Designing a minibinder against a Bacteroidota Hpt domain

The chemical problem at this site was to cover a mostly helical surface on which nonpolar side chains lay among acids, bases and amides. A binder had to bury the nonpolar parts without leaving the polar groups beside them short of partners. The target was an Hpt domain-containing protein from Bacteroidota, and the binder was a 93-residue minibinder.

Target sequence: MIVDLSYLRENTGNDPDVLRELAGIFISQVQELNQSMQESLKLRDWDQLARQAHKAKTTVAIMGLHGLAQKLKQLELDILSGKDEDLYAECVSAFLQTSQQAIDELHKLIPDLSLKNT

Starting binder sequence: SVEELRERLEKLIDEVMEKLERLGADPDDFELYEEARGKSERVAVYYFRLLVRAARNDRDGDDEEEDEEFEAILEIIEEAIELLDEIEEAEAQ

Structure prediction before any mutation:
């Protein structure tokens, strides 16, 4: 399990409503990034991919996913310096897979999270 | 008064944003703050707490001046959280 619920609870003042709203924002942002990053890869729009990597880094770091944040920081730096272009798609895929695992864990840990669809 | 407490809160939030910009935060880092504020001011302030702690973990070296700046921002955020508690308590009466 990669989500640290104790970290999240402590940093949200033990307020379950705050935790639920921030988790919802994370889920929504990952879903948006999934679509936009794959489009940027297809179009080879590296300026957009660098901005998306930066946003993804912040998004996962806020949720305490520090290892994933470090990988996204490196991806952003590589894009901005024109390095390792052949690895960008693999890095994006790893981000999306790990973020989906975190989303699945959040749904298990925060039961009312799915009620936003009512 | 609740109006005075809210004015103080707004000033603290402005100060946090100004300090984060000096540390190299760009507009994209604040995009999620605006989404959080759409939910509530409390969600937005806790977003800043998490953002600052994430930024502190992201720094490349051991810079005492930078570390002192992050501590200053966290202190302002804690004051903002106390103000939120005061505002909510006053509004409940």
């Amino acid at each position: 399990m990669i989500v640290d619920l104790s970290y999240l609870r402590e940093n949200t003042g033990n307020d379950p409503d705050v935790l639920r709203e921030l988790a919802g924002i994370f889920i929504s942002q990952v879903q948006e990034l999934n679509q936009s990053m794959q489009e940027s890869l297809k179009l080879r729009d590296w300026d957009q991919l660098a901005r998306q990597a930066h946003k993804a880094k912040t998004t996962v770091a806020i949720m305490g996913l520090h290892g994933l944040a470090q990988k996204l920081k490196q991806l952003e730096l590589d894009i901005l310096s024109g390095k390792d272009e052949d690895l960008y798609a693999e890095c994006v895929s790893a981000f999306l897979q790990t973020s989906q695992q975190a989303i699945d864990e959040l749904h298990k840990l925060i039961p009312d999270l799915s009620l936003k669809n009512t | 008064s609740v109006e005075e407490l809210r004015e103080r809160l707004e000033k603290l939030i402005d100060e946090v944003m100004e300090k984060l910009e000096r540390l190299g935060a760009d507009p994209d880092d604040f995009e999620l703050y605006e989404e959080a504020r759409g939910k509530s001011e409390r969600v937005a302030v806790y977003y800043f707490r998490l953002l600052v702690r994430a930024a502190r973990n992201d720094r490349d070296g051991d810079d005492e001046e930078e570390d002192e700046e992050f501590e200053a921002i966290l202190e302002i955020i804690e004051e903002a959280i106390e103000l939120l508690d005061e505002i909510e308590e006053a509004e409940a009466q």

All structures and binding effects described here came from computation rather than measurement. At each step, a script made substitutions in the parent sequence, meaning the best binder so far, and the result was compared with that parent.

Step 1. Asp26Glu and Leu50Met changed a binder loop residue that lay against target His54 and a helix 3 residue that touched target Tyr7, Asn11 and Ile62. Compared with the parent sequence, the pair produced equivalent predicted binding and was not kept. Glu26 only grazed His54, while Met50 held Asn11 and Ile62 but missed Tyr7. Flexible, nonpolar methionine probably filled much the same space as leucine.

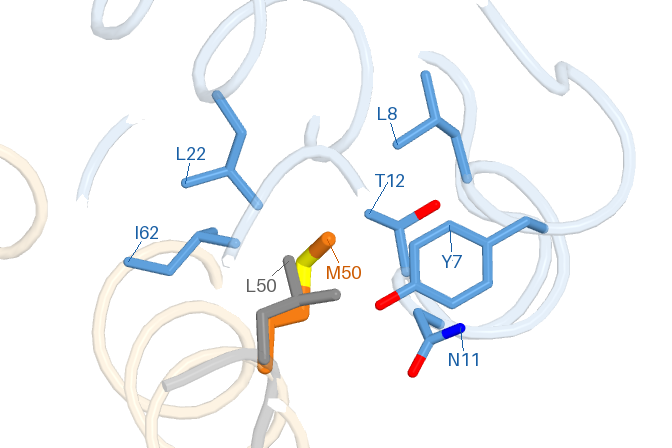
Leu50Met near target Tyr7, Asn11 and Ile62, with the old side chain gray, the new one orange and target residues blue. Only one of the repeated predictions is pictured each time, with dashes for its possible hydrogen bonds; only those that persist from model to model count as bonds in the text.

Step 2. Arg42Asn and Leu50Ile replaced the arginine resting on target Val18 and the leucine beside target Tyr7, Asn11 and Ile62. They made the binder a far poorer predicted partner and were discarded. Asn42 scarcely reached Asp15 or Val18, Ile50 lost Tyr7, and binder Ala54 left target Ala61. Asparagine may have been too short for position 42, although this step could not separate the substitutions.

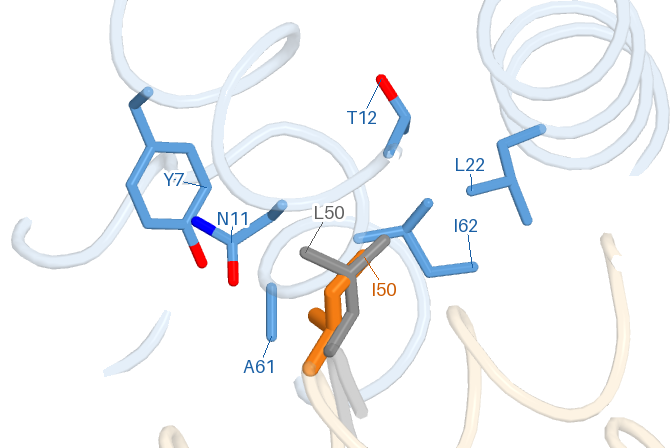
Leu50Ile beside target Tyr7, Asn11 and Ile62.

Step 3. Leu50Tyr altered the same leucine, and Asp60Ser replaced a loop aspartate salt-bridged to target Lys73. This form was predicted to grip the target far less tightly and was dropped. Tyr50 hydrogen-bonded to the backbone of target Asn11 but lost Tyr7, Ser60 made no lasting contact, and binder Ala54 again left Ala61. The bulky ring may have disturbed the seating of helix 3, with the lost salt bridge a possible contributor.

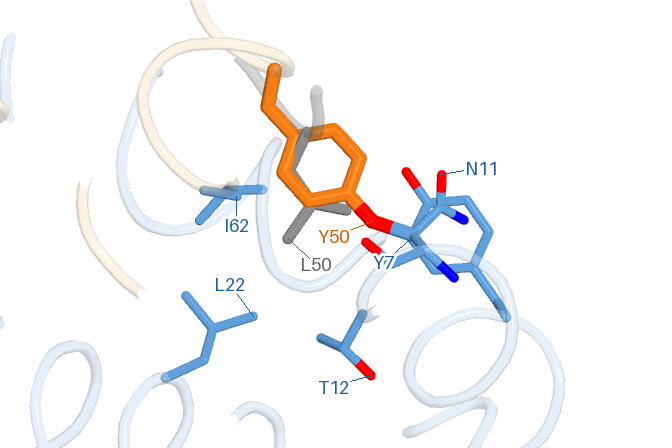
Leu50Tyr among target Tyr7, Asn11 and Ile62.

Step 4. Asp29Glu and Ala36Pro both fell in helix 2, where Asp29 hydrogen-bonded to target His54 and Thr58 and Ala36 brushed target Ile25. In silico this looked like a downgrade, and the parent sequence stayed. Glu29 preserved the hydrogen bonds, but binder Leu32 and Glu35 both lost target Gln29. Proline lacks a backbone amide hydrogen, so it plausibly distorted the helix carrying them.

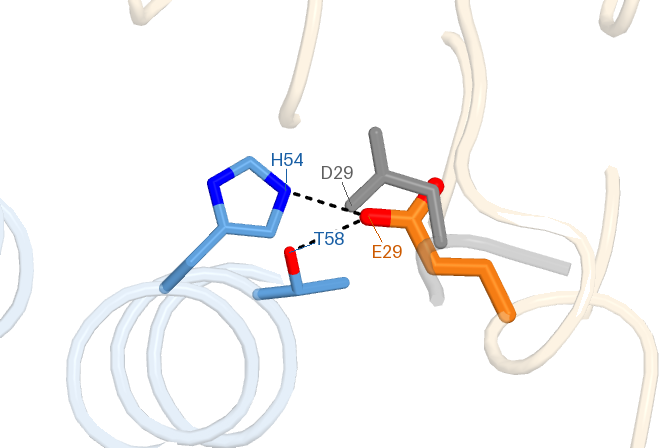
Asp29Glu with target His54 and Thr58.

Step 5. Val43Thr changed a valine packed against target Val18, Glu21 and Leu22, and Asp58Leu removed an aspartate salt-bridged to target Lys57 and Lys73. Together they produced tighter predicted binding, and this design became the parent sequence. Thr43 stayed against Leu22 and hydrogen-bonded to Glu21, as binder Ser40 now did too. Leu58 lay against Lys57, Ala69 and Gln70 and kept the backbone hydrogen bond to Lys73. Threonine probably suited its position by offering the acid a hydroxyl within a valine-like shape, while leucine may have made up for exposed salt bridges by burying surface. Neither was tested alone.

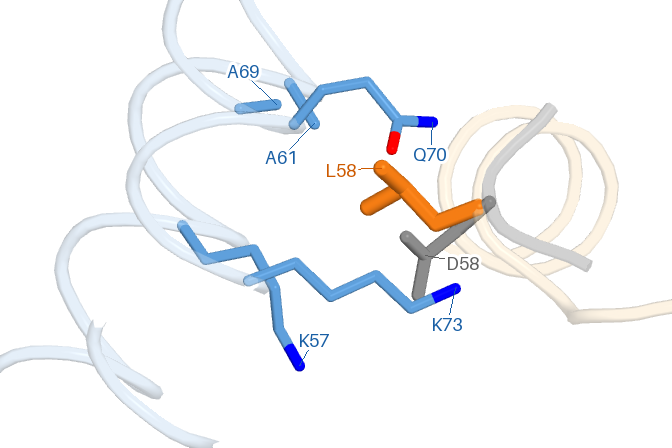
Asp58Leu among target Lys57, Ala69, Gln70 and Lys73.

Step 6. Arg49Leu replaced an arginine hydrogen-bonded to the backbone of target Asn11, and Ala54Leu enlarged the residue facing target Ala61. Relative to the parent sequence, the binder was modelled as a far poorer one, so neither was retained. Leu49 had no steady partner. Leu54 added target Thr58, but binder Leu58 lost Lys57 and Ala69, and the Asp60 bridge to Lys73 broke. The larger residue at 54 may have wedged the end of helix 3 away from the target.

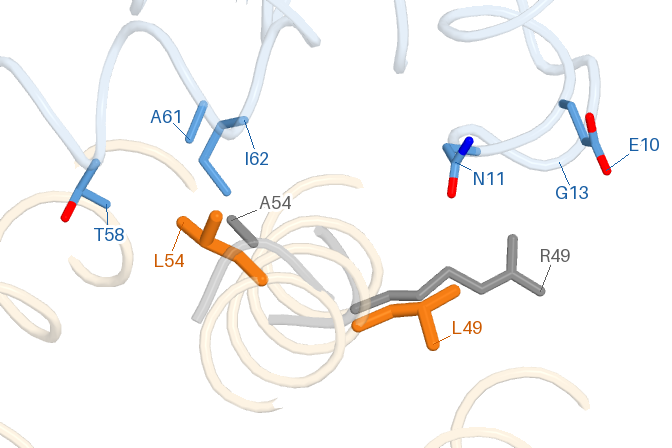
Arg49Leu and Ala54Leu with target Asn11, Thr58 and Ala61.

Step 7. Arg42Lys and Arg53Lys exchanged arginines that respectively touched target Val18 and hydrogen-bonded to target Asn11. The double lysine form was computed to grip just as tightly and was not adopted. Lys42 kept Val18 and added a salt bridge to target Asp15, while Lys53 kept the hydrogen bond. Lysine apparently supplied similar reach and charge, and the new bridge brought no evident net gain.

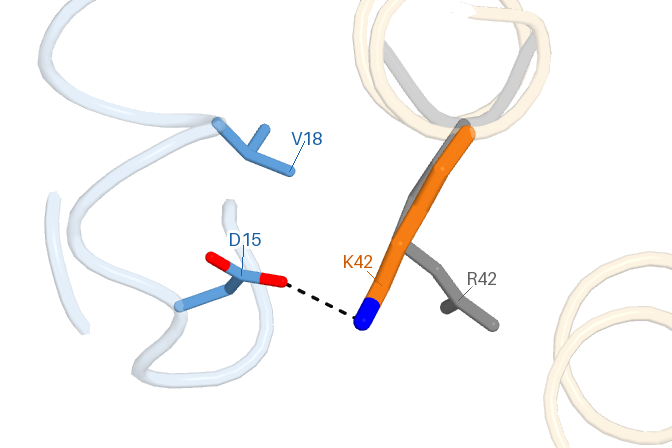
Arg42Lys beside target Asp15 and Val18.

Step 8. Leu32Gln changed the residue lying on target Gln29, and Tyr47Met replaced a ring resting on target Leu22 and Ile62. The computed result was a wash, leaving the parent sequence unchanged. Gln32 kept Gln29, reached Ile62 and hydrogen-bonded to Thr59, while Met47 covered Leu22, Ile25 and Ile62. This nonpolar patch seemed to accept a flexible chain as readily as a ring.

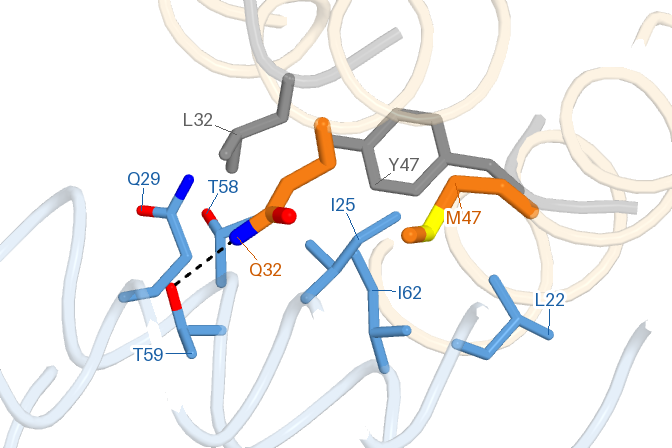
Leu32Gln and Tyr47Met against target Leu22, Ile25, Gln29, Thr59 and Ile62.

Step 9. Lys39Tyr replaced a lysine lying along target Glu21, and Tyr47Trp enlarged the ring over target Leu22 and Ile62. Predicted binding was equivalent, and the pair was set aside. Tyr39 added Ile25 and Trp47 kept the same partners, but binder Ser40 lost its hydrogen bond to Glu21. Gains and losses may have cancelled.

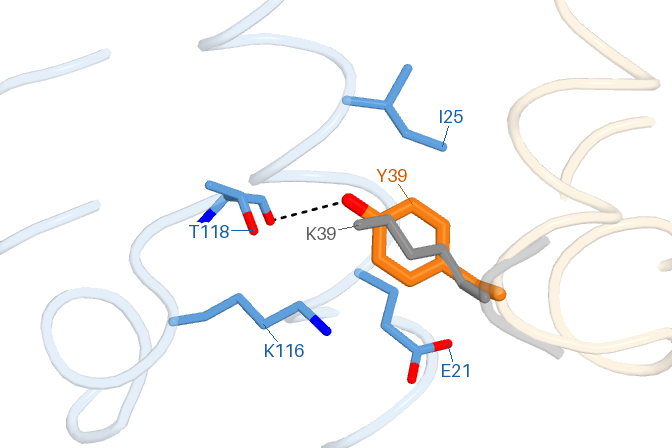
Lys39Tyr near target Glu21 and Ile25.

Step 10. Ala36Leu lengthened the residue that grazed target Ile25, and Tyr46Phe removed the hydroxyl from a ring covering target Asn11, Thr12, Gly13 and Val18. They made an equivalent binder by prediction and were not carried forward. Phe46 kept all those partners, suggesting that the ring mattered more than its hydroxyl. Leu36 settled on Ile25, but binder Glu35 lost both Ile25 and Gln29, perhaps offsetting the gain.

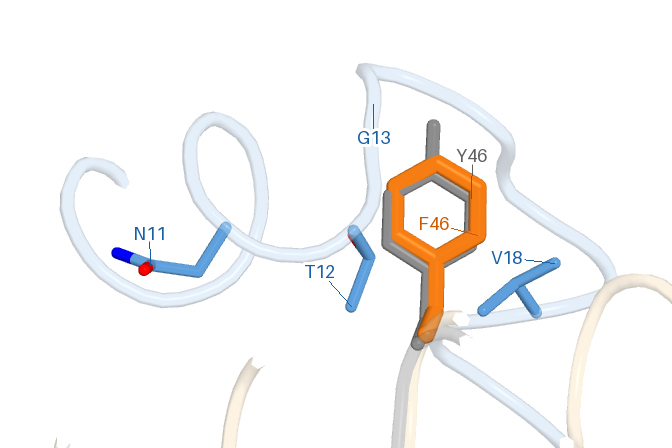
Tyr46Phe over target Asn11, Thr12, Gly13 and Val18.

Step 11. Leu51Ile altered a residue in marginal contact with target Thr58 and Ile62, and Ala54Leu again replaced the alanine facing target Ala61. This form gripped far less tightly in the prediction and was rejected. Ile51 remained marginal. Leu54 reached Ile62, but binder Leu50 lost that residue and Leu58 again lost Lys57 and Ala69. Since both designs carrying Leu54 suffered similarly, crowding at position 54 was the likeliest cause.

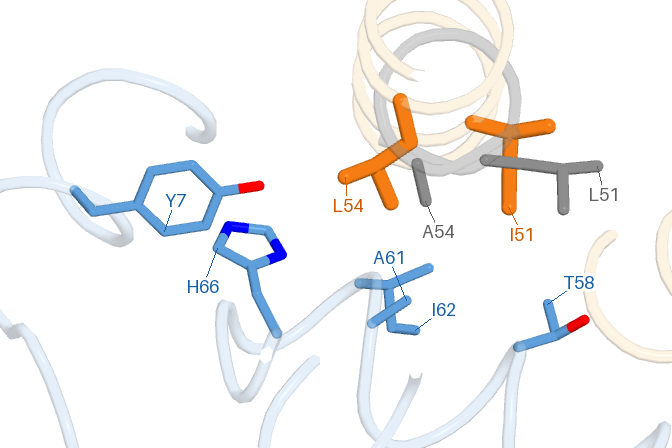
Leu51Ile and Ala54Leu near target Thr58, Ala61 and Ile62.

Step 12. Ser40Asp and Thr43Ser changed the binder residues hydrogen-bonded to target Glu21, of which Thr43 also touched Leu22. The pair looked like a downgrade in silico and was dropped. Asp40 made no stable contact, and Ser43 still touched Glu21 but lost the hydrogen bond and Leu22. An acid near Glu21 was probably repelled, and serine lacked the methyl group that could pack against Leu22.

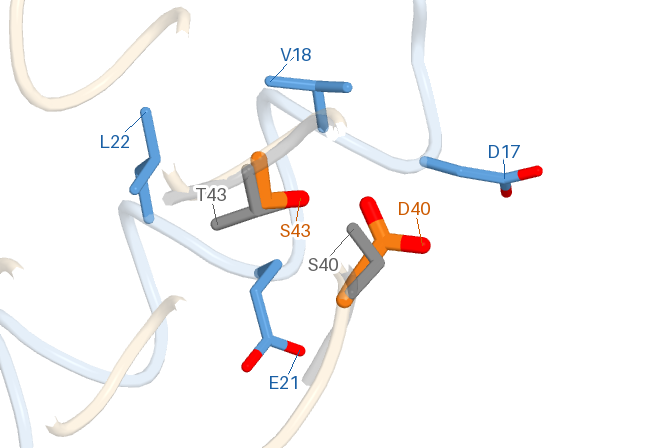
Ser40Asp and Thr43Ser around target Val18, Glu21 and Leu22.

Step 13. Asp29Thr replaced the aspartate hydrogen-bonded to target Thr58, and Leu50Met revisited the leucine, now touching target Asn11 and Ile62. They produced equivalent modelled binding, so the parent sequence stood. Met50 kept both partners, while Thr29 had no steady contact. Binder Asp28 formed a salt bridge with target Lys55, which may have compensated.

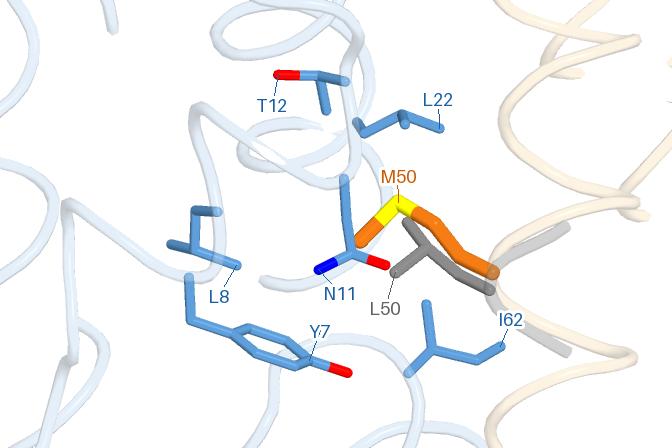
Leu50Met near target Asn11 and Ile62.

Step 14. Arg49Tyr changed the arginine bonded to the backbone of target Asn11, and Asp60Glu lengthened the acid paired with target Lys73. The binder was predicted to be as good as its parent, and neither substitution was kept. Tyr49 lay against Asn11, and Glu60 lost the salt bridge. That bridge therefore seemed dispensable, which pointed toward Tyr50 as the larger problem in step 3.

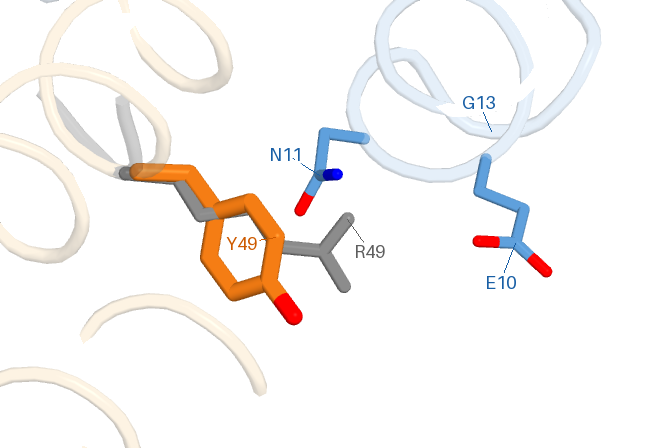
Arg49Tyr beside target Glu10, Asn11 and Gly13.

Step 15. Arg49Ile replaced the same arginine, and Leu58Asn replaced the leucine against target Lys57, Ala69 and Gln70. This form was expected to grip just as tightly and was not adopted. Ile49 touched Asn11, and Asn58 retained only the backbone hydrogen bond to Lys73. New contacts elsewhere, including binder Asn57 on target His66, may have compensated, or the leucine's packing may have contributed little in step 5.

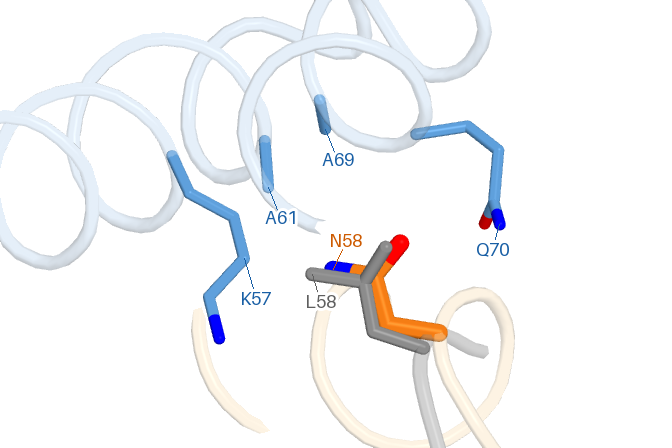
Leu58Asn near target Lys57, Ala69 and Gln70.

Step 16. Asp26Val changed the loop residue on target His54, and Leu50Ile changed the leucine on target Asn11 and Ile62. In silico it was a wash, and the parent sequence remained. Both new residues kept the old contacts. Isoleucine thus appeared acceptable at 50, making Arg42Asn the likelier cause of the loss in step 2, although the parents differed.

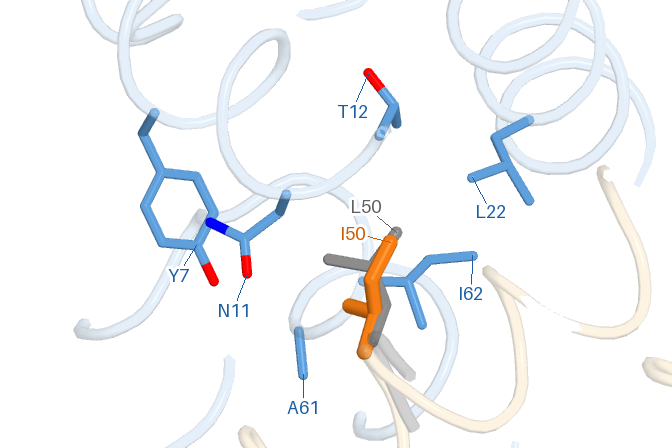
Leu50Ile beside target Asn11 and Ile62.

Step 17. Asp28Ser replaced an aspartate that only skimmed target Arg51 and Lys55, and Arg42Lys replaced the arginine on target Val18. Compared with the parent sequence, they produced tighter predicted binding, and both were kept. Ser28 settled against Lys55, Lys42 bridged to Asp15 while holding Val18, and binder Leu50 regained Tyr7. Lys42 had made the same bridge in step 7 without a net gain, so Ser28 or the combination may have been responsible. The contacts did not explain why removing an acid near basic residues would help.

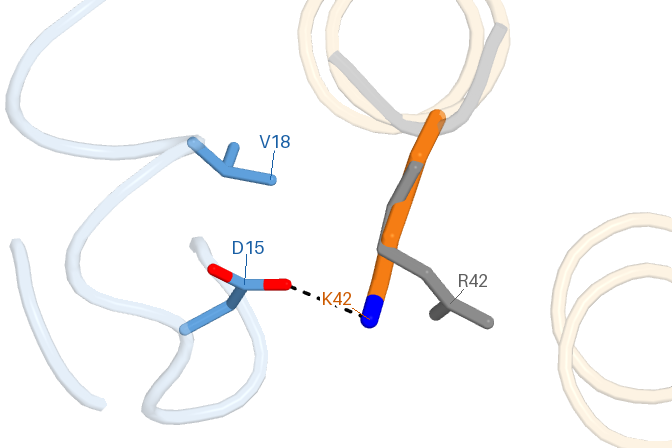
Arg42Lys with target Asp15 and Val18.

The best design overall came from step 17 and carried Asp28Ser, Arg42Lys, Val43Thr and Asp58Leu. It was predicted to bind better than the starting design, and its interface was modelled with confidence.

Final binder sequence: SVEELRERLEKLIDEVMEKLERLGADPSDFELYEEARGKSEKTAVYYFRLLVRAARNLRDGDDEEEDEEFEAILEIIEEAIELLDEIEEAEAQ

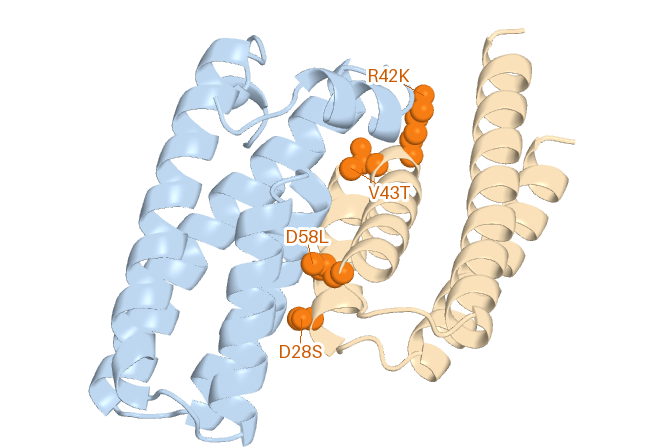
The whole final complex, with the target pale blue, the binder pale orange and side chains differing from the start as orange spheres.

The predictions favored an interface carried mainly by binder helix 3. Position 42 suited a long, basic side chain beside target Asp15 and Val18, and position 43 suited threonine, with a hydroxyl for target Glu21 and a methyl for Leu22. The target's nonpolar surface was best served by a ring at 46 over Gly13 and Val18, a large hydrophobic residue at 47 near Ile62, and leucine, methionine or isoleucine at 50. Alanine fitted at 54, opposite target Ala61. Leucine at 58 and serine at 28 belonged to the improved designs, though neither was shown to be essential, and binder positions 26, 29 and 49 tolerated varied chemistry.

The predictions argued most strongly against bulk at binder position 54. They also disfavored designs with asparagine at 42, tyrosine at 50, proline within helix 2, or an acid at 40 combined with serine at 43. Because substitutions always came in pairs, these preferences remained inferences about individual positions.